User: What strikes me about this target, a PAS domain-containing protein from the Patescibacteria group, is a glutamate on a strand, an acidic spot close to a largely greasy surface. I have a 66-residue minibinder modelled against that surface, and I'd like to learn what improves it. The target's sequence is: MAEDTHHEHLIKELTQLLEPVLTGSPQAVYLYLDDTHKACNQKFADLIGYTSPEEWVANENPIDDVDEEDQERTVKAYMNASTNLKASEEKINLVKKDGEKISVEVIFVPLSYRNEIFVLHFIERR
The starting binder's sequence is: MSEEIIEILEEEYEVDEELYEKFKEILPEDIELLARNPELLRFYLKAFRGEFVKAIKRAVKEALER

Computed backbone of the complex, before any changes:
């Protein structure tokens, strides 16, 4: 699809440009446009028990990484950032690949790139 | 210009020029929004750490001075 190919280019370009943030941040970080166009640093993959960023990116249902009790709040924070350009901070539980729940604080930060709104997620374990 | 934004940007820092130029290149629309939205600016500065904080502050300050 032409739009899907366009979004593939955008996420790749933005990931390269944000490489200093992804590799330099002391936090787990992920960048999200949609379920099939996203990127993260190794710290985030490690945090939730994935072997690599690529393994996490291949998961087209990333909401499953969020504890069921926190999923609605997480989606609302994402939507508020992506639609209304409003950043927020939420305390939620993530679920690692092995089923372990971990408590984190997430900052949702909207970011404009080439007429698309991406959301950066900066994550620290609590 | 909001007094709140000016307070957020009151410190001057030595800035990594490479990061500063990258930030301006990537996010020109976000810089303009941050210059007019203190709540968003505070979250950017809380989320981005270290040298990026300095680069963001400089970029927003310059946008305000245009």
């Amino acid at each position: 699809m032409a739009e899907d190919t366009h979004h593939e280019h955008l996420i790749k370009e933005l990931t390269q440009l944000l490489e200093p943030v992804l590799t330099g941040s002391p936090q787990a970080v992920y960048l999200y446009l949609d379920d099939t166009h996203k990127a993260c640093n190794q710290k985030f993959a490690d945090l939730i028990g994935y072997t690599s960023p690529e393994e996490w990116v291949a998961n087209e249902n990333p909401i499953d990484d969020v504890d069921e009790e926190d999923q609605e709040r997480t989606v609302k924070a994402y939507m508020n950032a992506s639609t209304n350009l409003k950043a927020s901070e939420e305390k939620i539980n993530l679920v690692k690949k092995d089923g372990e729940k971990i408590s984190v604080e997430v900052i949702f930060v909207p970011l404009s790139y080439r007429n698309e709104i991406f959301v950066l997620h900066f994550i620290e374990r609590r | 210009m909001s007094e709140e934004i000016i307070e957020i940007l009151e410190e001057e820092y030595e800035v990594d020029e490479e990061l500063y130029e990258k930030f301006k290149e990537i996010l020109p629309e976000d810089i303009e929004l941050l210059a007019r939205n203190p709540e968003l600016l505070r979250f950017y500065l809380k989320a981005f750490r270290g040298e990026f904080v300095k680069a963001i502050k400089r970029a927003v300050k310059e946008a305000l001075e245009r």

Expert: That glutamate is the target's Glu124, and the binder's Arg49, in a loop, forms a salt bridge with it. Nearby, the binder's helices 2 and 3 cover target residues such as Val21, Val109, Leu111 and Phe122. Every structure and every verdict here is computed, not measured at the bench, so whether any of these designs really binds is unknown.

User: Start at that loop, then. What if Phe48 to Gln is combined with Arg49 to Tyr?

Expert: This variant falls far behind the starting design in the prediction, so neither mutation is kept. In the start, Phe48 on helix 3 sits against the target's Val21, Leu120 and Phe122, while Arg49 covers Pro26 and Gln27 and pairs with Glu124. The model finds no reliable placement for the variant, so its new contacts can't be read. A likely reason is that polar Gln suits that greasy patch poorly and Tyr brings no positive charge to Glu124, but the pair can't be separated.

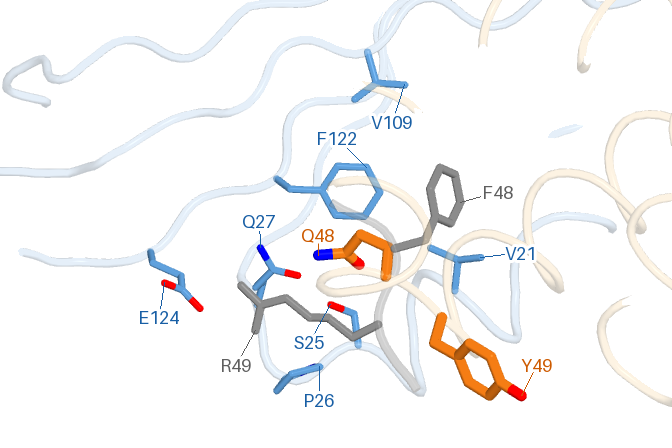
Phe48 to Gln and Arg49 to Tyr laid onto the earlier design's pose, with the old side chains gray, the new ones orange and the target's Val21, Gln27, Phe122 and Glu124 among the residues in blue. Each close-up shows one of several predicted models, with close polar atoms joined by dashes; some don't hold up in repeat predictions, and the text doesn't count them.

User: And on helix 2, Leu19 to Ile, Glu29 to Arg and Leu33 to Ile together?

Expert: The modelled interaction gets much weaker, and the starting design remains the best design so far. Leu19 only grazes the target's Pro20, and Ile19 loses even that. Position 29 makes the same slight contact with Ser112 before and after. Leu33 sits firmly against Leu85, whereas Ile33 hardly reaches it. The thinner contact at Leu85 may contribute, though three mutations made at once leave the blame shared.

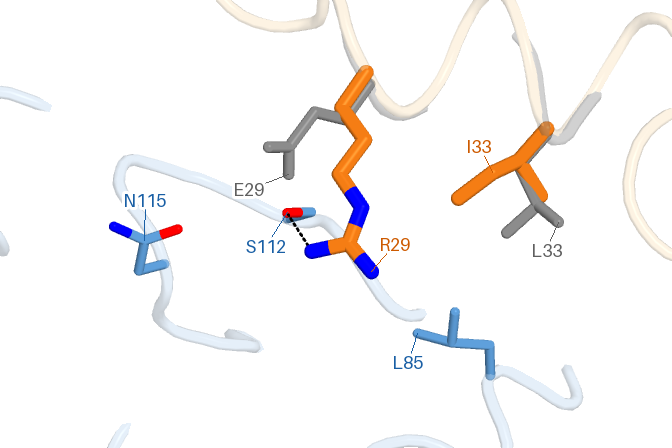
Glu29 to Arg and Leu33 to Ile beside the target's Leu85, Ser112 and Asn115.

User: What about three mutations further along: Leu40 to Phe, Lys46 to Trp and Arg49 to His?

Expert: Predicted affinity drops sharply, and none of the three is carried forward. Leu40 rests on the target's Pro110, Lys46 forms a salt bridge with Glu89 and lies along Ile107, and Arg49 pairs with Glu124. No trustworthy pose emerges for the variant. Trp46 can't replace the positive charge facing Glu89, which probably hurts, but the separate effects remain unknown.

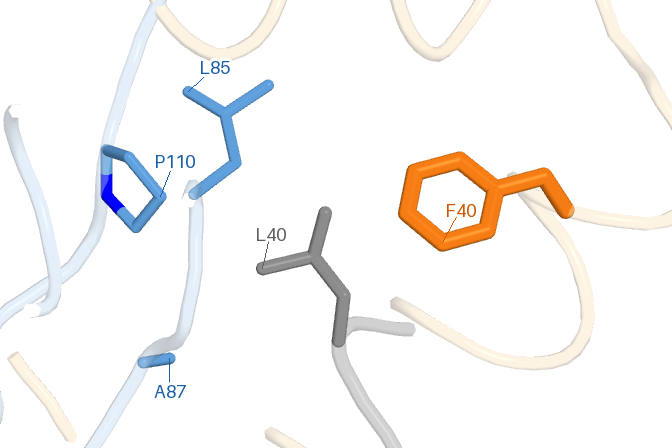
Leu40 to Phe laid onto the earlier design's pose, near the target's Leu85, Ala87 and Pro110.

User: Try a single, gentler mutation: Phe43 to Tyr, on helix 3.

Expert: This one comes out level with the best design so far, which therefore stays unchanged. Phe43 lies against the target's Ala87 and Ser88, and Tyr43 does the same. Both side chains are aromatic and similar in size, which plausibly explains why the added hydroxyl makes so little difference.

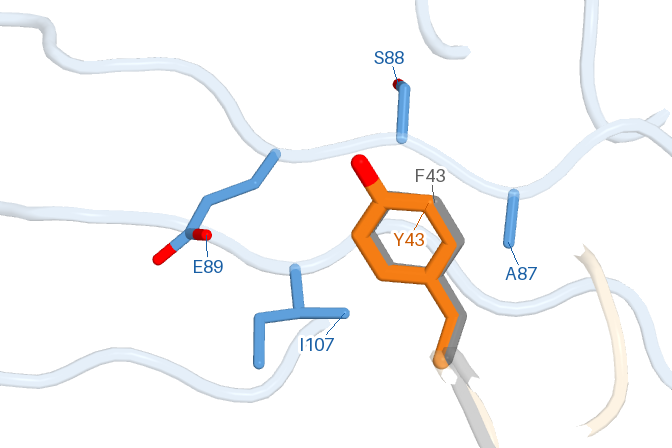
Phe43 to Tyr beside the target's Ala87, Ser88, Glu89 and Ile107.

User: Suppose Phe43 to Tyr returns alongside Leu33 to Arg and Ala63 to Glu?

Expert: That variant is predicted to boost binding, and it becomes the best design so far, with all three mutations carried forward. Arg33 still covers the target's Leu85, as Leu33 did, and adds a hydrogen bond to Ser112. Tyr43 keeps its contacts with Ala87 and Ser88. Position 63, on helix 4, has no steady contact with the target before or after. Since Tyr43 alone changed little, the new hydrogen bond from Arg33 is a reasonable candidate for the gain, but Glu63 arrives with it and can't be ruled out.

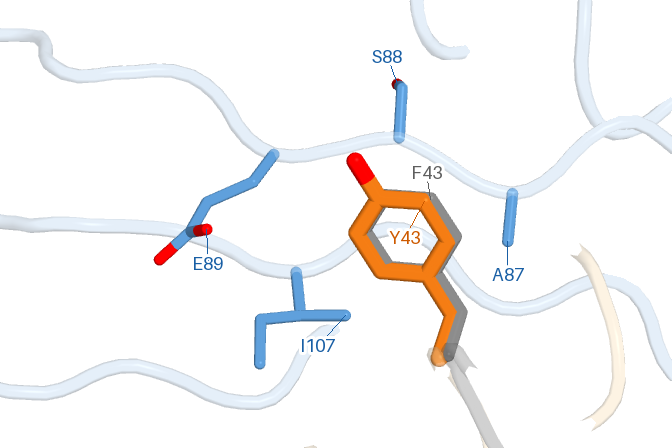
Phe43 to Tyr, one of the three mutations in this variant, beside the target's Ala87, Ser88, Glu89 and Ile107.

User: From there, how do Arg33 to Ala and Tyr43 to Trp fare together?

Expert: Far behind in the prediction, so Arg33 and Tyr43 both stay. Arg33 covers the target's Leu85 and hydrogen-bonds to Ser112, while Tyr43 rests on Ala87 and Ser88. The variant has no dependable pose to compare. Ala33 is too short to replace Arg33's contacts, and Trp43 is bulkier than Tyr43. Either could be at fault.

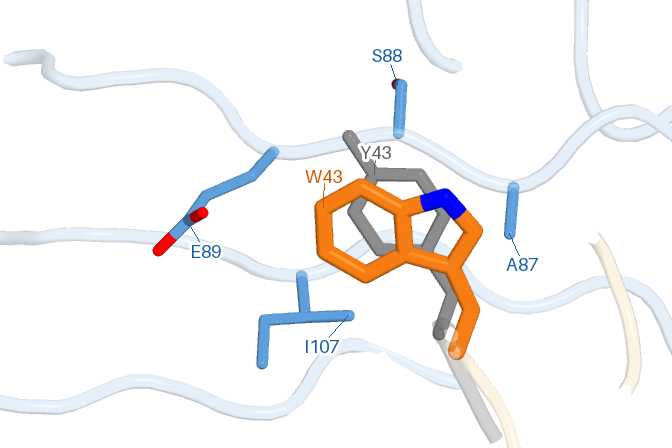
Tyr43 to Trp near the target's Ala87, Ser88, Glu89 and Ile107.

User: Helix 4 also touches the target. What does Phe52 to Lys do?

Expert: It is expected to enhance affinity, and Lys52 joins the best design so far. Phe52 sits against the target's Pro20 and Val21. Lys52 gives up Pro20, keeps Val21 and forms a hydrogen bond to the backbone of Gly24. Elsewhere, Asp30 loses its hydrogen bond to Ser112, so the exchange isn't free. Lysine may suit this spot because its long chain can touch Val21 while its charged end meets a polar group.

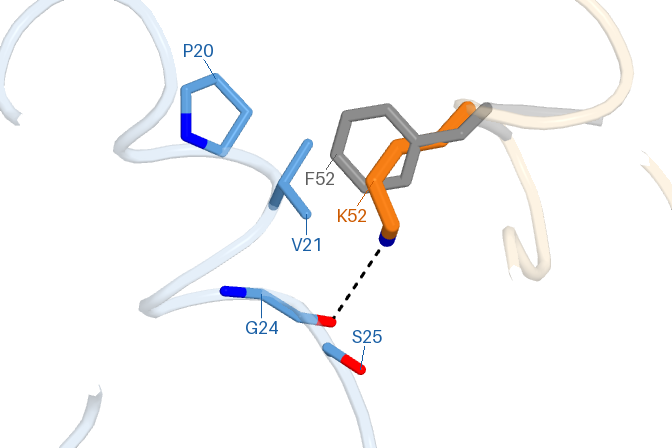
Phe52 to Lys beside the target's Pro20, Val21, Gly24 and Ser25.

User: Now remove just one hydroxyl: Tyr44 to Phe, on helix 3.

Expert: The modelled interaction gets weaker, and Tyr44 stays. Tyr44 lies on the target's Val109 and hydrogen-bonds to the backbone of Pro110. Phe44 keeps Val109 and gains contact with Leu111, but it can't make that hydrogen bond. Phe48 also loses its contact with Leu120. The missing hydroxyl is the likeliest cause, and the extra greasy contact doesn't seem to make up for it.

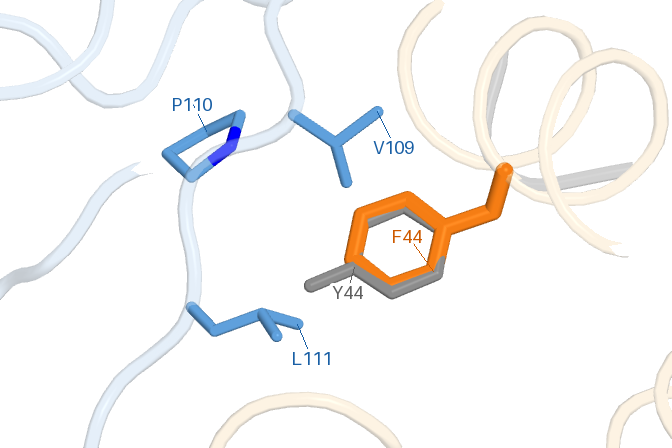
Tyr44 to Phe beside the target's Val109, Pro110 and Leu111.

User: What if Tyr44 to Phe is paired with Arg49 to Gly?

Expert: This pair trails the best design so far by a wide margin, and neither mutation is kept. It puts at risk both Tyr44's hydrogen bond to the backbone of the target's Pro110 and Arg49's salt bridge with Glu124. The variant's pose is too uncertain to show what replaces them. Phe44 alone cost less than this, so losing the arginine's charge probably adds to the damage.

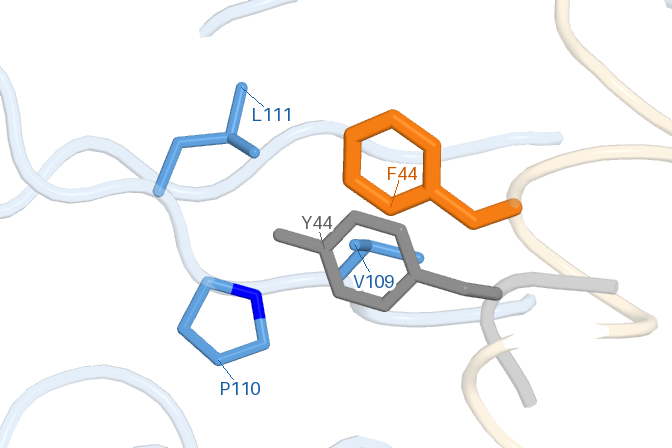
Tyr44 to Phe, from the variant that also carries Arg49 to Gly, near the target's Val109, Pro110 and Leu111.

User: And Tyr44 to Phe with Lys22 to Arg and Asp30 to Thr?

Expert: Again, a large predicted loss of binding, and all three original residues remain. On helix 2, Lys22 sits against the target's Pro20, and Asp30 touches Leu111 and Ser112 while hydrogen-bonding to the backbone of Ser112. The model offers no clear pose for the variant. Thr30 is shorter than Asp30 and uncharged, so it may hold Ser112 less well, but this trio doesn't settle the matter.

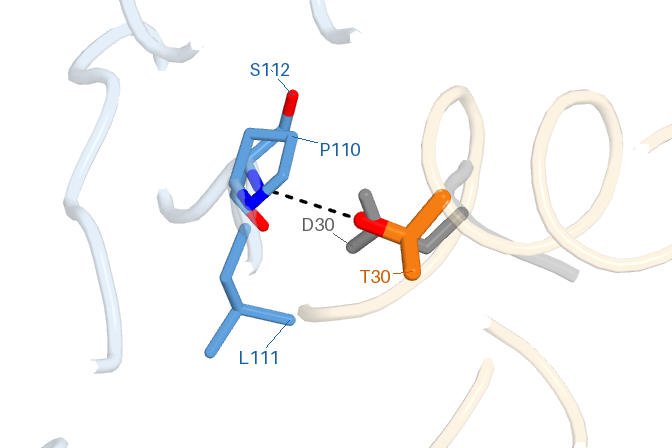
Asp30 to Thr beside the target's Pro110, Leu111 and Ser112.

User: Let's isolate the loop arginine. What does Arg49 to Ile do?

Expert: On its own, it is predicted to diminish binding severely, so Arg49 stays. Arg49 covers the target's Pro26 and Gln27 and forms the salt bridge with Glu124. Ile49 leaves the model without a convincing pose. Ile is greasy and has no charge to offer Glu124, which is the simplest explanation.

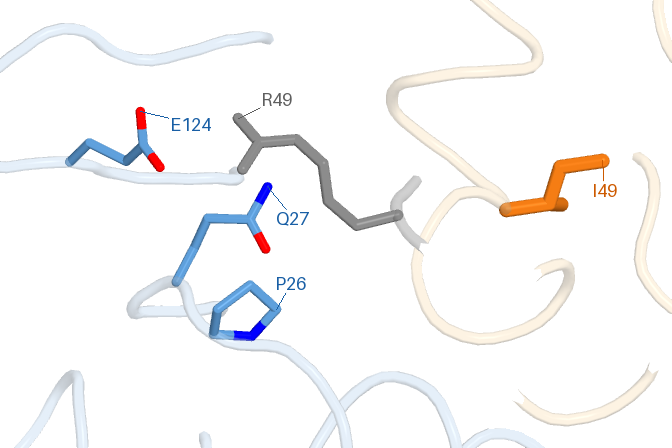
Arg49 to Ile laid onto the earlier design's pose, near the target's Pro26, Gln27 and Glu124.

User: Then Arg49 to Gly, also alone?

Expert: This variant also lands far behind, and the best design so far is unchanged. Here the contacts can be followed: Gly49 has no steady contact with the target, so Pro26, Gln27 and the salt bridge with Glu124 are all given up. Two neighbours lose hydrogen bonds as well, Ala47 from its own backbone to Gln27 and Lys52 to the backbone of Gly24. Glycine has no side chain to reach Glu124, and the loss seems to spread beyond position 49.

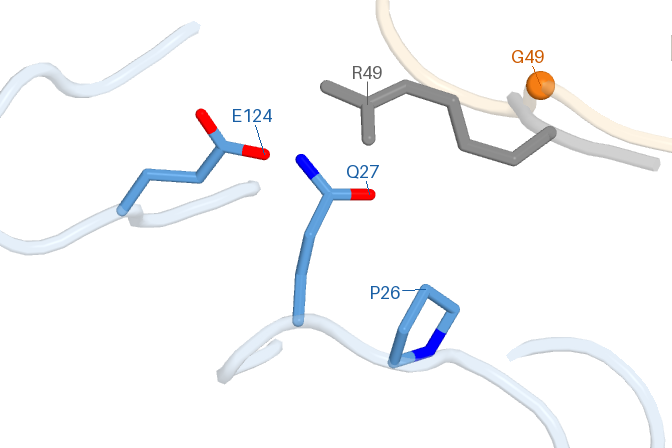
Arg49 to Gly beside the target's Pro26, Gln27 and Glu124.

User: Back to helix 3. How about Tyr43 to Asn?

Expert: Expected affinity is greatly reduced, and Tyr43 is retained. Its ring rests on the target's Ala87 and Ser88, but Asn43 gives no pose firm enough to read. Asn is smaller, polar and not aromatic, so it probably can't fill the space that Phe or Tyr fills.

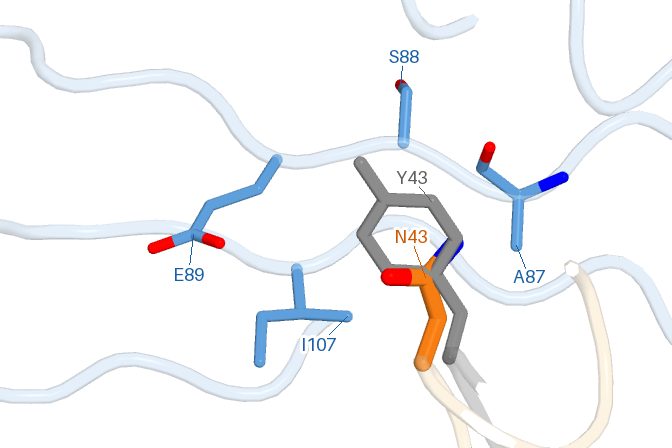
Tyr43 to Asn near the target's Ala87, Ser88, Glu89 and Ile107.

User: What about a triple variant, Lys22 to Tyr, Tyr44 to Ala and Phe48 to Tyr?

Expert: It does much worse in the prediction, and nothing from it is kept. Lys22 touches the target's Pro20, Tyr44 covers Val109 and bonds to the backbone of Pro110, and Phe48 sits among Val21, Leu120 and Phe122. The replacements have no settled pose. Ala44 lacks both the ring and the hydroxyl of Tyr44, a plausible source of trouble, though the other two mutations may matter too.

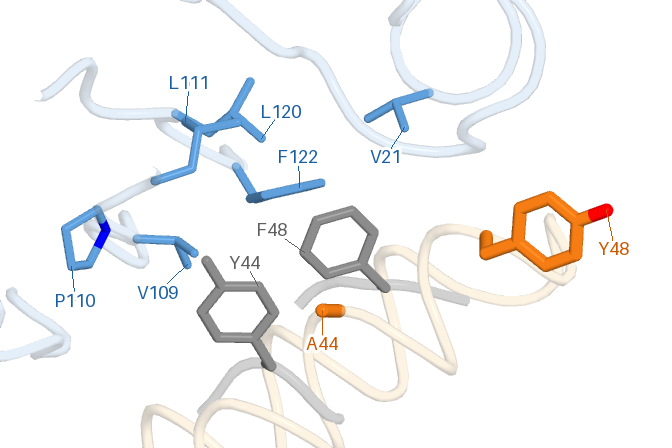
Phe48 to Tyr and Tyr44 to Ala laid onto the earlier design's pose, near the target's Val21, Val109, Pro110 and Phe122.

User: Now two positions on helix 4: Val53 to Ala and Lys61 to Arg.

Expert: The pair comes out ahead, and both mutations are carried forward into a new best design so far. The contacts don't explain why. Neither position steadily touches the target before or after, and the interface even loses Arg49's contact with Pro26 and Lys52's hydrogen bond to the backbone of Gly24. Nor can the gain be assigned to one mutation.

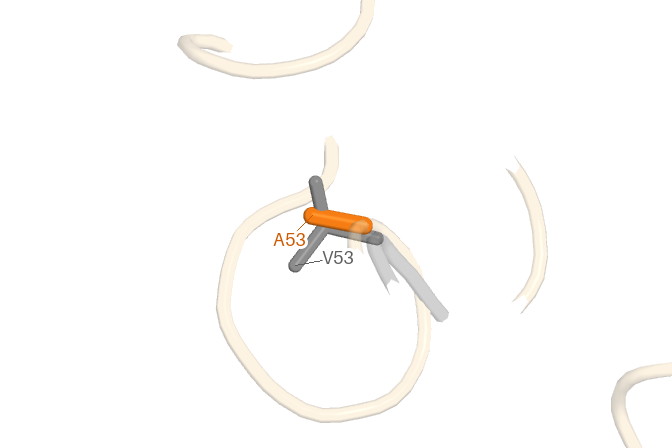
Val53 to Ala on the binder, with no target residue close enough to be drawn.

User: From that design, what do Asp30 to Glu and Ala47 to Phe do together?

Expert: They weaken the modelled interaction drastically, so Asp30 and Ala47 stay. Asp30 hydrogen-bonds to the backbone of the target's Ser112. Ala47 lies against Ile107 and Phe122, and its backbone bonds to Gln27. No reliable arrangement appears for the variant. Phe47 is far larger than Ala47 and may not fit, while Glu30 keeps the charge but is longer. Their shares of the loss are unresolved.

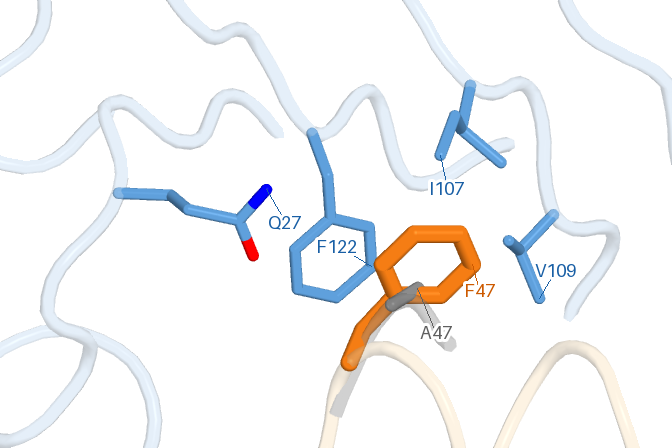
Ala47 to Phe near the target's Gln27, Ile107, Val109 and Phe122.

User: The design has changed since Tyr44 to Phe was tried alone. What does that mutation do here?

Expert: It comes out behind, by a plain rather than a drastic margin, and Tyr44 remains. Phe44 still touches the target's Val109 and gains Leu111, but loses the hydrogen bond to the backbone of Pro110. Asp30 gains a hydrogen bond to Ser112, while Leu40 loses Ala87 and Ala47's backbone loses its bond to Gln27. The hydroxyl again looks worth keeping.

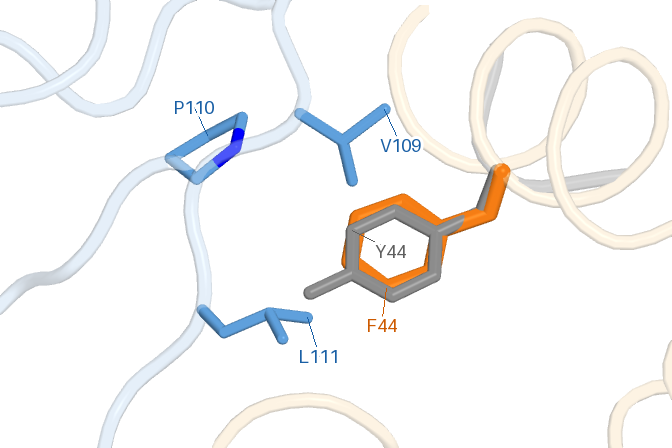
Tyr44 to Phe, in the updated design, beside the target's Val109, Pro110 and Leu111.

User: And Tyr43 to Phe together with Phe48 to Ile?

Expert: Predicted binding falls steeply, and neither mutation is adopted. Tyr43 rests on the target's Ala87 and Ser88, and Phe48 on Val21 and Phe122. The variant's pose can't be trusted. Phe and Tyr were nearly interchangeable at position 43 in the starting design, so suspicion leans towards Ile48, which is greasy but lacks an aromatic ring. That remains an inference.

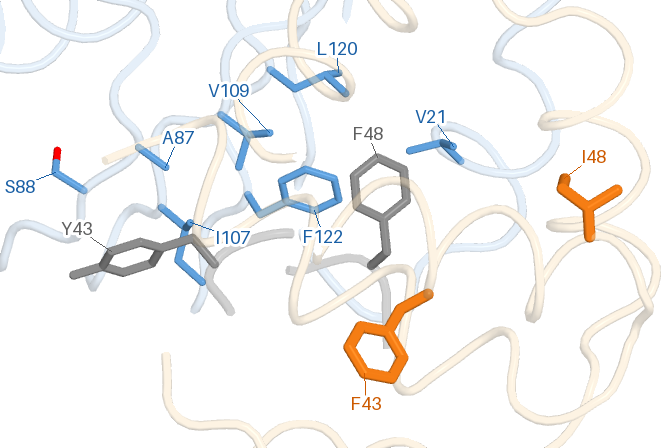
Tyr43 to Phe and Phe48 to Ile laid onto the earlier design's pose, near the target's Val21, Ala87, Ser88 and Phe122.

User: What about Lys22 to Arg by itself?

Expert: It makes next to no difference to the prediction, so Lys22 stays. Lys22 lies against the target's Leu17 and Pro20. Arg22 keeps Pro20 and exchanges its packing on Leu17 for a hydrogen bond to that residue's backbone. Both side chains are long and positively charged, which fits the even result.

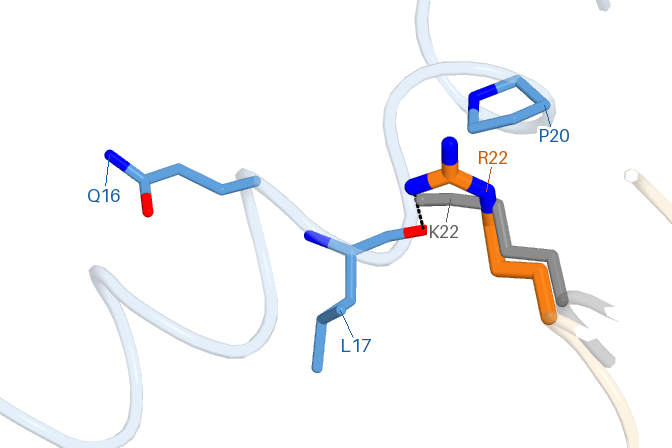
Lys22 to Arg beside the target's Gln16, Leu17 and Pro20.

User: So where does that leave the binder, and what should I take from it?

Expert: The overall best is the design carrying Leu33 to Arg, Phe43 to Tyr, Phe52 to Lys, Val53 to Ala, Lys61 to Arg and Ala63 to Glu. It is predicted to be far better than the start, and its modelled interface is confident. Its sequence is: MSEEIIEILEEEYEVDEELYEKFKEILPEDIERLARNPELLRYYLKAFRGEKAKAIKRAVREELER

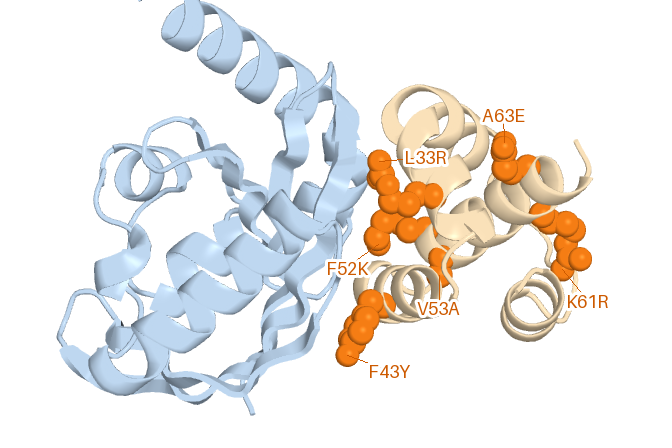
The whole final complex, with the target in pale blue, the binder in pale orange and the side chains that differ from the start as orange spheres.

Expert: The predictions favor a binder that keeps arginine at position 49, facing the target's Glu124 and Gln27. Ile and Gly each fail there alone, and Tyr and His fail in combinations. At 44 they favor tyrosine, which covers Val109 and bonds to the backbone of Pro110; Phe is worse in both designs where it is tried alone. Position 43 wants an aromatic ring over Ala87 and Ser88: Phe and Tyr score alike, Asn fails, and Trp is doubtful because it was tried only with Ala33.

Phe48 seems to suit the greasy patch around Val21 and Phe122, though Gln, Tyr and Ile were tested there only beside other mutations. Similar doubt covers keeping Asp30 at Ser112, Lys46 opposite Glu89 and a small Ala47 near Ile107 and Phe122. A long, positively charged side chain works at 22, where Lys and Arg are equivalent, and at 52, where Lys beats Phe. Arg33, reaching Leu85 and Ser112, belongs to a favored combination but has no test of its own. What to avoid, then, is stripping charge from 49, the hydroxyl from 44 or the ring from 43. The gain from the pair at 53 and 61 is a reminder that contacts don't explain everything.